Student: A tryptophan sits in a loop of the target, L1c from Saccharomycetales, offering a broad aromatic face. What are we setting against it?

Tutor: A 69-residue helical minibinder. Every structure and outcome here is a prediction, with no binding measurements behind it.

Student: Then here is the target: MKKQKIVRSLTVDVTSPTENGVFDPASYSKYLIDHIKVDGAVGNLGKAIEVTEDGSIVTVVATAKFSGKYLKYLTKKYLKKNQLRDWIRFISIRQNQYKLVFYQVTPEEADEDEDEE

And the starting binder, our first working design: GEKKKKKNKKLLEIMIKIFEIFMKNFKNPEEFKKFKKYILKKMKKKGASRKIRKKFKKKAKKMYKKFAQ

A model of the two together, with the target as the first chain:
């Protein structure tokens, strides 16, 4: 009997940063494809992990072990690589459904972080 | 070297876009000044050179002038 389980289908809605011109869903999808480890090796997705994007929704379909925590980790690394980590947060809307949104930065919070040198 | 200069230029481009995105939510000039300082602090923490931070300051000033008109 084939072990045919779609263990998880995880989505990341990247609409907000994409529409604002700072995020490319295709680049993010490629980053996930290149950095997801299967059996301790990157670039070894086979049919165990499939990454697709449909407009501004990026989906990871996994029959191998793949957690939302691992997706969050990879996403934060991608955001850091692209200088967006301070401005965009990865939030969970519900189980296996995530969204990239901008932080709410207030003028007072911005001023509070000022260092005098 | 050259790889750090490319990273600084990319950082500048992104910070300009971030400033543009957030300035649409600001209601007065003081909010622009405070956010400009905030971005400069973040750029400094990320290793942005003084030259790149100065370029951001110039661009932000121009963007604010166009926005305020």
């Amino acid at each position: 009997m084939k072990k045919q389980k779609i263990v998880r289908s995880l989505t990341v809605d990247v609409t907000s940063p994409t529409e604002n011109g700072v995020f490319d869903p295709a680049s993010y999808s490629k980053y996930l494809i290149d950095h997801i480890k299967v059996d301790g090796a990157v670039g070894n997705l086979g049919k165990a992990i499939e990454v697709t994007e449909d407009g501004s929704i990026v989906t990871v379909v996994a029959t191998a072990k793949f957690s939302g925590k691992y997706l969050k980790y990879l996403t934060k690394k991608y955001l850091k690589k692209n200088q967006l980590r301070d401005w965009i947060r990865f939030i969970s809307i519900r189980q296996n459904q995530y969204k990239l949104v901008f932080y709410q930065v207030t003028p007072e919070e911005a001023d509070e972080d000022e260092d005098e040198e | 070297g050259e790889k750090k200069k490319k990273k600084n230029k990319k950082l500048l481009e992104i910070m300009i876009k971030i400033f543009e995105i957030f300035m649409k939510n600001f209601k007065n000039p003081e909010e622009f000044k405070k956010f400009k300082k905030y971005i400069l602090k973040k750029m400094k923490k990320k290793g942005a050179s003084r030259k790149i931070r100065k370029k951001f300051k110039k661009k932000a000033k121009k963007m604010y002038k166009k926005f305020a008109q």

The first mutant combines I18N and Y38L. Binder I18, in helix 1, rests on that tryptophan, target W87. Y38, in helix 2, touches target W87, V105 and A110. Is it tighter or looser?

Tutor: Far looser, by prediction, with no reliable pose to inspect. A polar asparagine may suit the ring poorly, but either edit could be responsible.

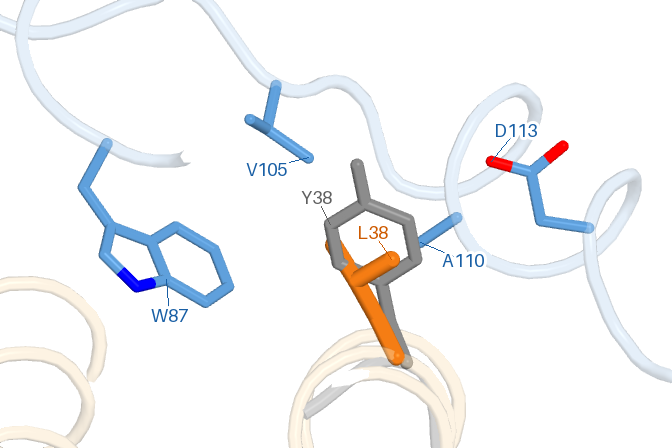
Y38L is overlaid on the earlier pose near target W87, V105, A110 and D113, with the old side chain gray, the new one orange and target residues blue. Each close-up shows one of several predicted models, with close polar atoms joined by dashes; the text follows the consensus of the predictions, so the two can differ.

Student: Binder I14 touches target Q83, and F35 lies against target W87 and V105. Would I14Q with F35H hurt binding?

Tutor: Yes, it's predicted to hurt. The pose shifts, and Q14 and H35 hydrogen-bond to the backbone of target Q83 and Y103, respectively. H35 keeps V105 but leaves W87. The new bonds probably don't repay the lost hydrophobic packing.

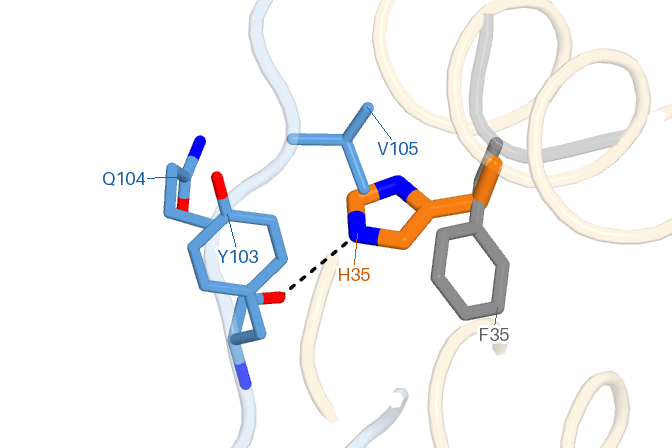
F35H is shown near target Y103, Q104 and V105, with the old binder overlaid on the new pose.

Student: Binder F22 meets target F102 and V105, while Y38 still covers W87, V105 and A110. Does F22L with Y38S gain affinity?

Tutor: No, predicted affinity falls. L22 keeps only F102, and S38 makes no lasting contact. Shrinking both rings probably leaves hydrophobic target surface uncovered.

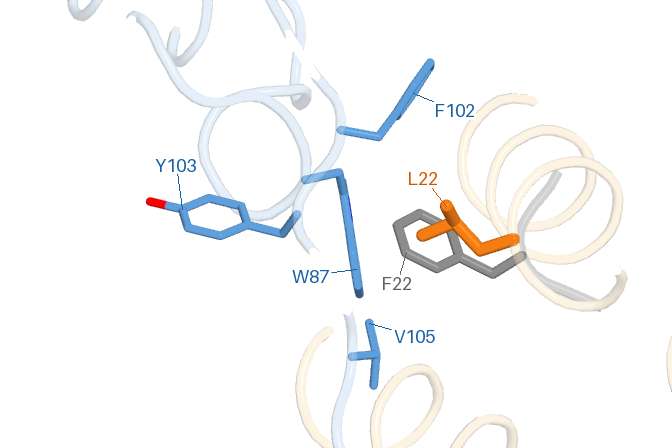
F22L is shown with target W87, F102, Y103 and V105.

Student: Binder I21 sits against target N20, V22 and F102, and K42 lies along W87. Do I21A and K42L strengthen or weaken binding?

Tutor: They're predicted to weaken it. L42 touches target D86 and W87, but A21 reaches only N20. Alanine may be too short, though the lysine's lost charge could matter too.

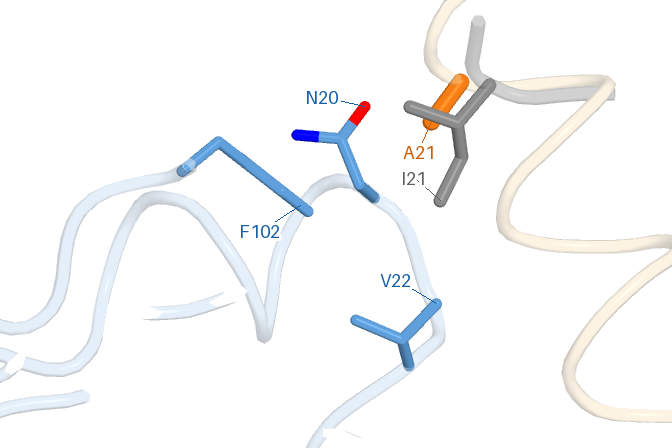
I21A is shown with target N20, V22 and F102.

Student: Now I21V, at that same spot, with K46Y. Binder K46 forms a salt bridge to target D86. Tighter or looser?

Tutor: Tighter in the model, so both edits enter the working design. V21 retains target N20 and F102. Y46 leans on Q83 and hydrogen-bonds to D86 and W87. Offering both a ring and a hydroxyl may suit this partly polar loop, though the edits' contributions can't be separated.

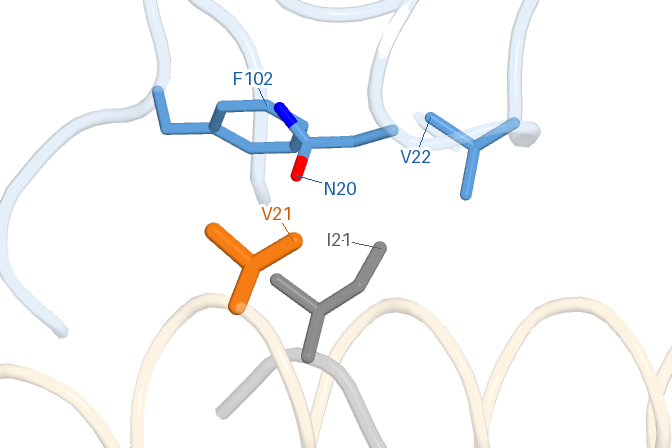
I21V is shown with target N20, V22 and F102.

Student: Binder K37 pairs with target E114. K42 now touches D86 and W87, with a salt bridge to D86. Would K37R with K42V hurt?

Tutor: Yes, it's expected to. The pose moves and R37 finds no stable partner. V42 touches both residues but has no charge, and binder K45 takes over the salt bridge. Y46 loses its hydrogen bond to target W87, so the cost may lie in disturbing the fit around that loop.

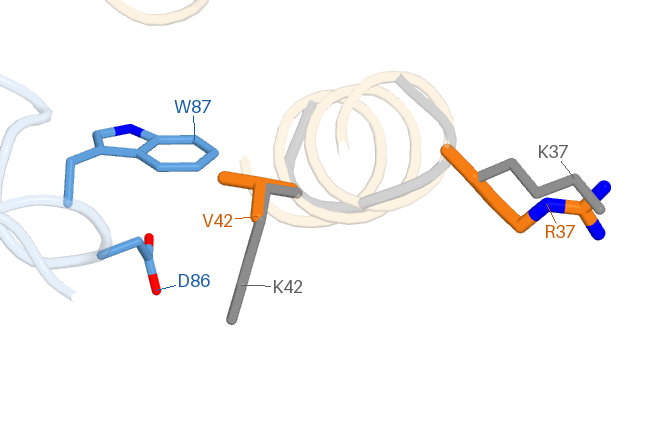
K42V, paired with K37R, is shown near target D86 and W87, with the old binder overlaid on the new pose.

Student: Binder M15 rests on target W87, and K42 lies across D86 and W87. Is M15D with K42R a gain in affinity?

Tutor: No, computed affinity drops. R42 preserves the packing and salt bridge, but D15 only grazes W87, and Y46 loses its bond to that residue. An acid is probably a poor replacement for methionine beside the ring, although arginine may share the blame.

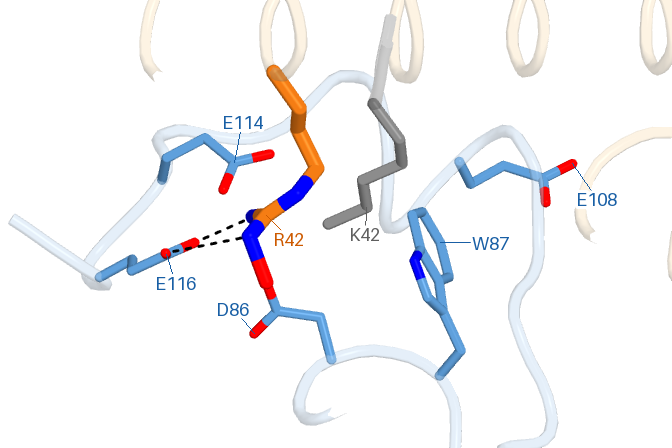
K42R is shown with target D86, W87, E108, E114 and E116.

Student: What about M15V with F35T? Both original residues touch target W87, and F35 also meets V105. Stronger or weaker?

Tutor: Weaker, the prediction says. V15 scarcely reaches W87, and T35 only brushes V105. Binder F22 and Y46 also lose their contacts with W87, suggesting that the side chains around it support one another.

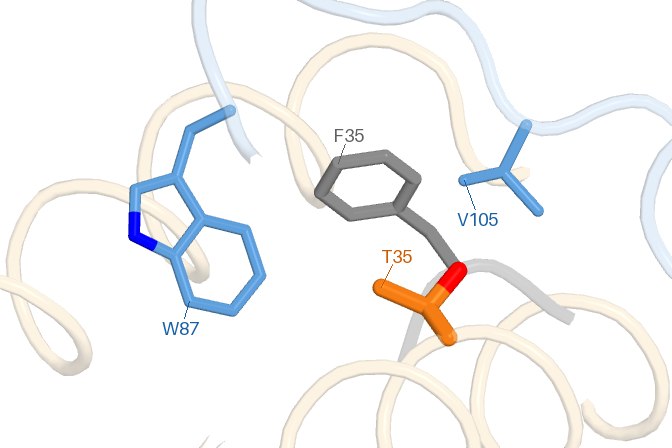
F35T is shown with target W87 and V105.

Student: Binder F22 now spans target W87, F102, Y103 and V105, while Y46 engages Q83, D86 and W87. Is the F22D and Y46K mutant tighter or looser?

Tutor: Predicted to be much looser, with no trustworthy pose. The starting design docked with lysine at 46, so the likelier culprit is aspartate, a charge placed among hydrophobic side chains.

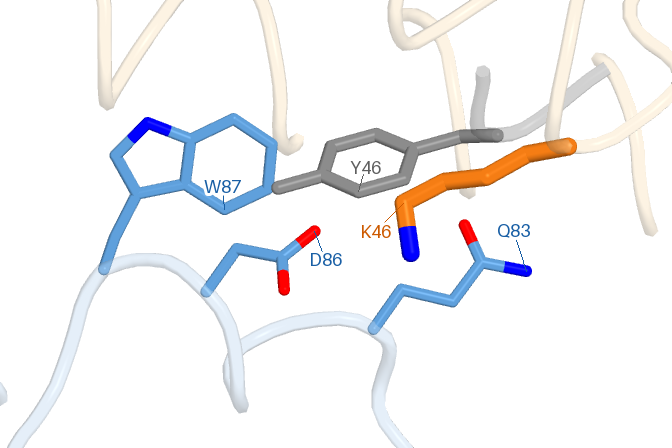
Y46K is shown with target Q83, D86 and W87.

Student: Binder I14 now only skims target V22, N82 and L84, and I39 touches W87. Would I14L with I39V hurt?

Tutor: No, it should actually help, according to the model, and the working design takes both. L14 settles against target V22, Q83 and L84, while V39 keeps W87. Binder L11 loses Q83. Leucine branches farther from the backbone than isoleucine, which may let it fill this patch better.

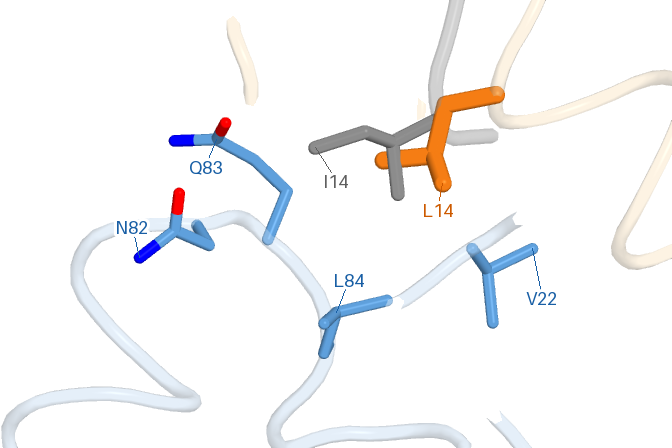
I14L is shown with target V22, N82, Q83 and L84.

Student: Binder Y38 currently touches target W87, P107 and E109, and V39 touches W87. Does Y38R with V39Y improve affinity?

Tutor: No, predicted affinity falls sharply. The pose shifts, R38 keeps only P107, and Y46 loses its bond to W87. Y39 still touches the tryptophan, but its bulk may push the helix aside, while arginine gives up the cover that position 38 provided.

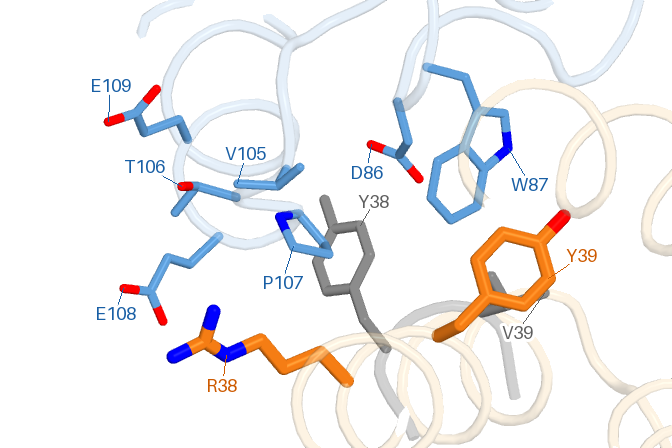
Y38R and V39Y are shown with target D86, W87 and V105 through E109.

Student: Binder F22 contacts target W87, F102 and Y103, and F35 contacts W87. Do F22I and F35T strengthen or weaken binding?

Tutor: They're predicted to weaken it. I22 retains just W87, and T35 has no consistent partner. The smaller side chains seem unable to match the reach of the phenylalanines.

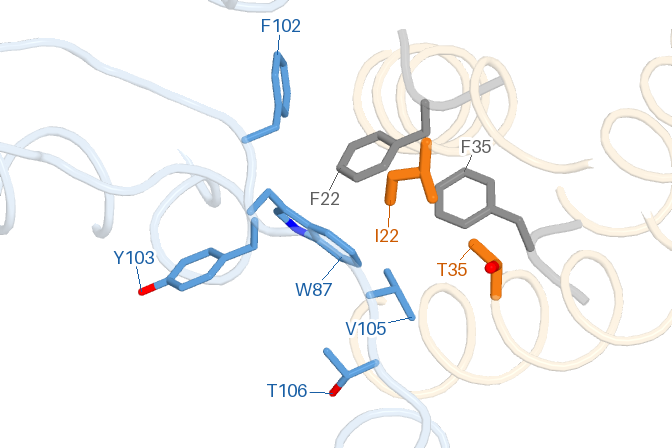
F22I and F35T are shown with target W87, F102, Y103, V105 and T106.

Student: Next come I18A and K41Y. Binder I18 rests on target W87, while K41 only brushes E109 and A110. Tighter or looser?

Tutor: Much looser in the prediction, and no dependable pose emerges. That has now happened with both replacements of I18, suggesting that its hydrophobic bulk matters, although each came with another edit.

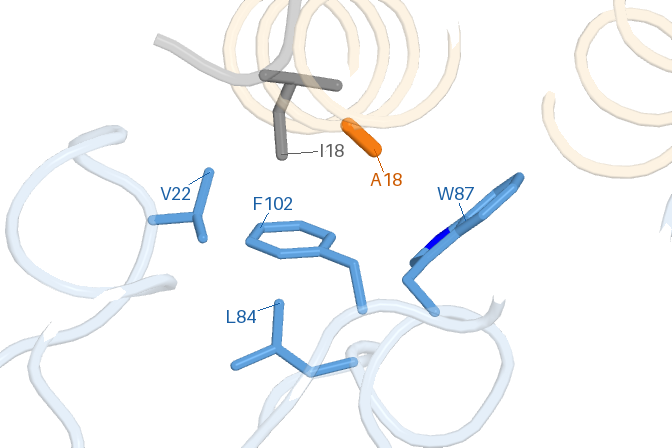
I18A is shown with target V22, L84, W87 and F102.

Student: Binder K37 has no regular partner now, and Y38 lies against target W87, P107 and E109. Would K37P with Y38W hurt?

Tutor: Yes, the model says it would. W38 touches target W87, P107 and E108, P37 stays off the target, and binder L14 loses Q83. The contacts explain little here. Proline may distort helix 2, or tryptophan may be too bulky.

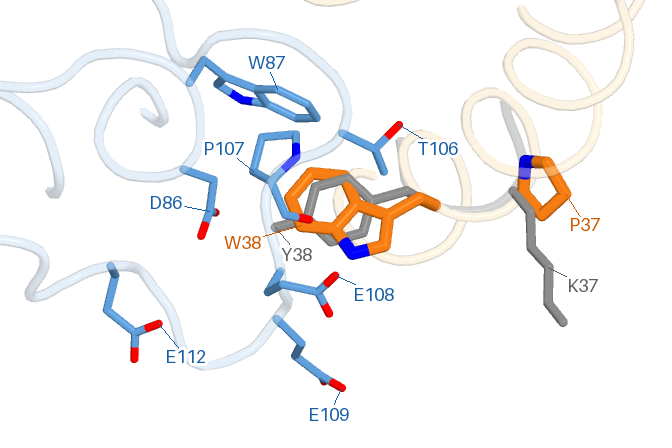
Y38W and K37P are shown with target D86, W87, T106 through E109, and E112.

Student: Binder F22 meets target W87, F102 and Y103, and F26, in a loop, grazes target T106. Is F22W with F26V a gain?

Tutor: No, it's a predicted loss. W22 trades all those partners for V105, and V26 makes no lasting contact. Binder K24 gains a hydrogen bond to target N20, apparently too little to compensate. The larger ring probably doesn't fit where phenylalanine sat.

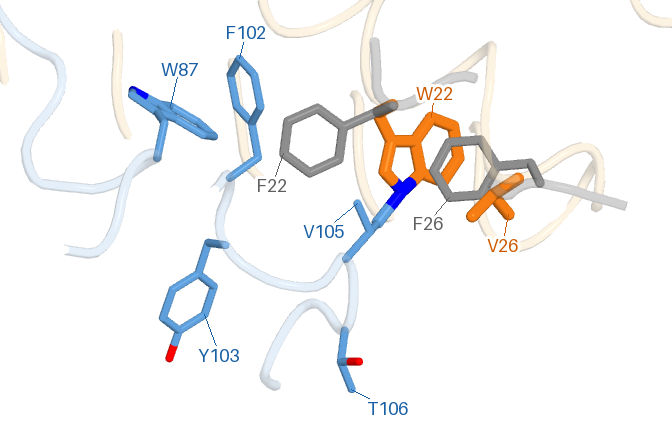
F22W and F26V are shown with target W87, F102, Y103, V105 and T106.

Student: Binder L14 lies on target V22, Q83 and L84, and V21 on N20 and F102. Do L14T and V21M strengthen or weaken binding?

Tutor: They're predicted to weaken it greatly. M21 keeps the same partners, but T14 makes only glancing contacts, though binder L11 regains Q83. That points toward threonine being too short and polar, without clearing methionine.

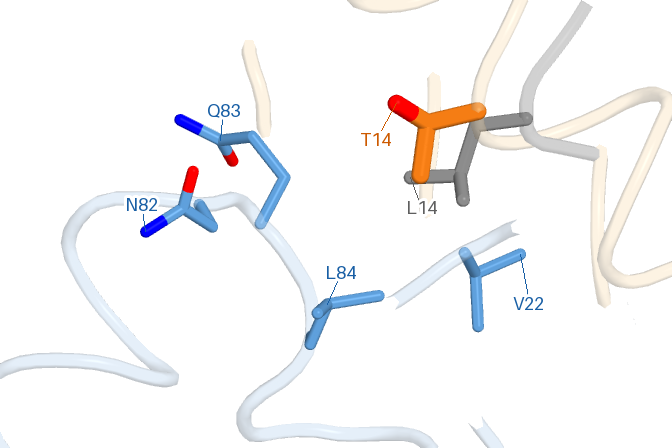
L14T is shown with target V22, N82, Q83 and L84.

Student: Binder K36 has no steady partner, and Y38 touches target W87, P107 and E109. With K36Q and Y38L, is binding tighter or looser?

Tutor: Predicted to be tighter, and both join the working design. L38 lies against target W87, P107 and E108, while Q36 stays off the target. Leucine may fit more neatly between tryptophan and proline, though Q36 could help indirectly. Y38L also appeared in the first mutant, which casts more suspicion on I18N, although the surrounding design has changed.

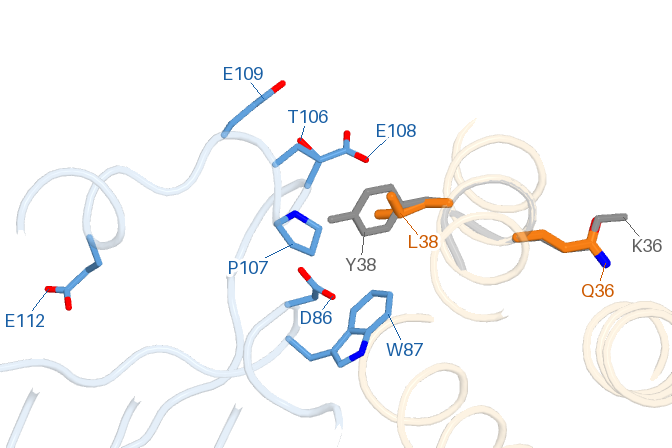
Y38L, paired with K36Q, is shown with target D86, W87, T106 through E109, and E112.

Student: Which design comes out best overall?

Tutor: That one, carrying I14L, I21V, K36Q, Y38L, I39V and K46Y. Its interface is confidently modelled, and its predicted binding is far better than the starting design's.

Its sequence is: GEKKKKKNKKLLELMIKIFEVFMKNFKNPEEFKKFQKLVLKKMKKYGASRKIRKKFKKKAKKMYKKFAQ

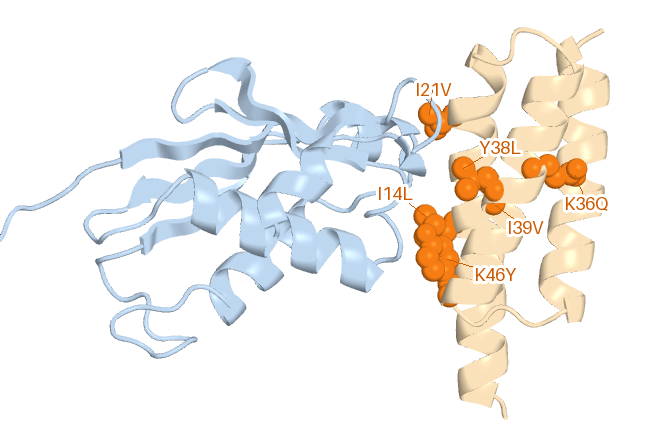
The final complex shows the target in pale blue, the binder in pale orange and side chains that differ from the start as orange spheres.

Student: So what does this target want from a binder?

Tutor: The predictions favor a hydrophobic cradle around target W87, built from binder I18, F22, F35, L38 and V39. Phenylalanine at 22 also reaches target F102 and Y103, and mutants with smaller, larger or charged residues there all fare worse. Alongside, they favor leucine at 14 against target V22, Q83 and L84, and valine at 21 against N20 and F102.

At the polar edge, they favor binder K42 for its salt bridge to target D86, and Y46 for hydrogen bonds to D86 and W87. Binder K17 also bonds to the backbone of target G21.

They argue against small or polar residues at binder positions 14, 18, 35 and 38, an acid at 15 or 22, a large ring at 39 and proline within helix 2. Since the edits come in pairs, each individual preference remains an inference.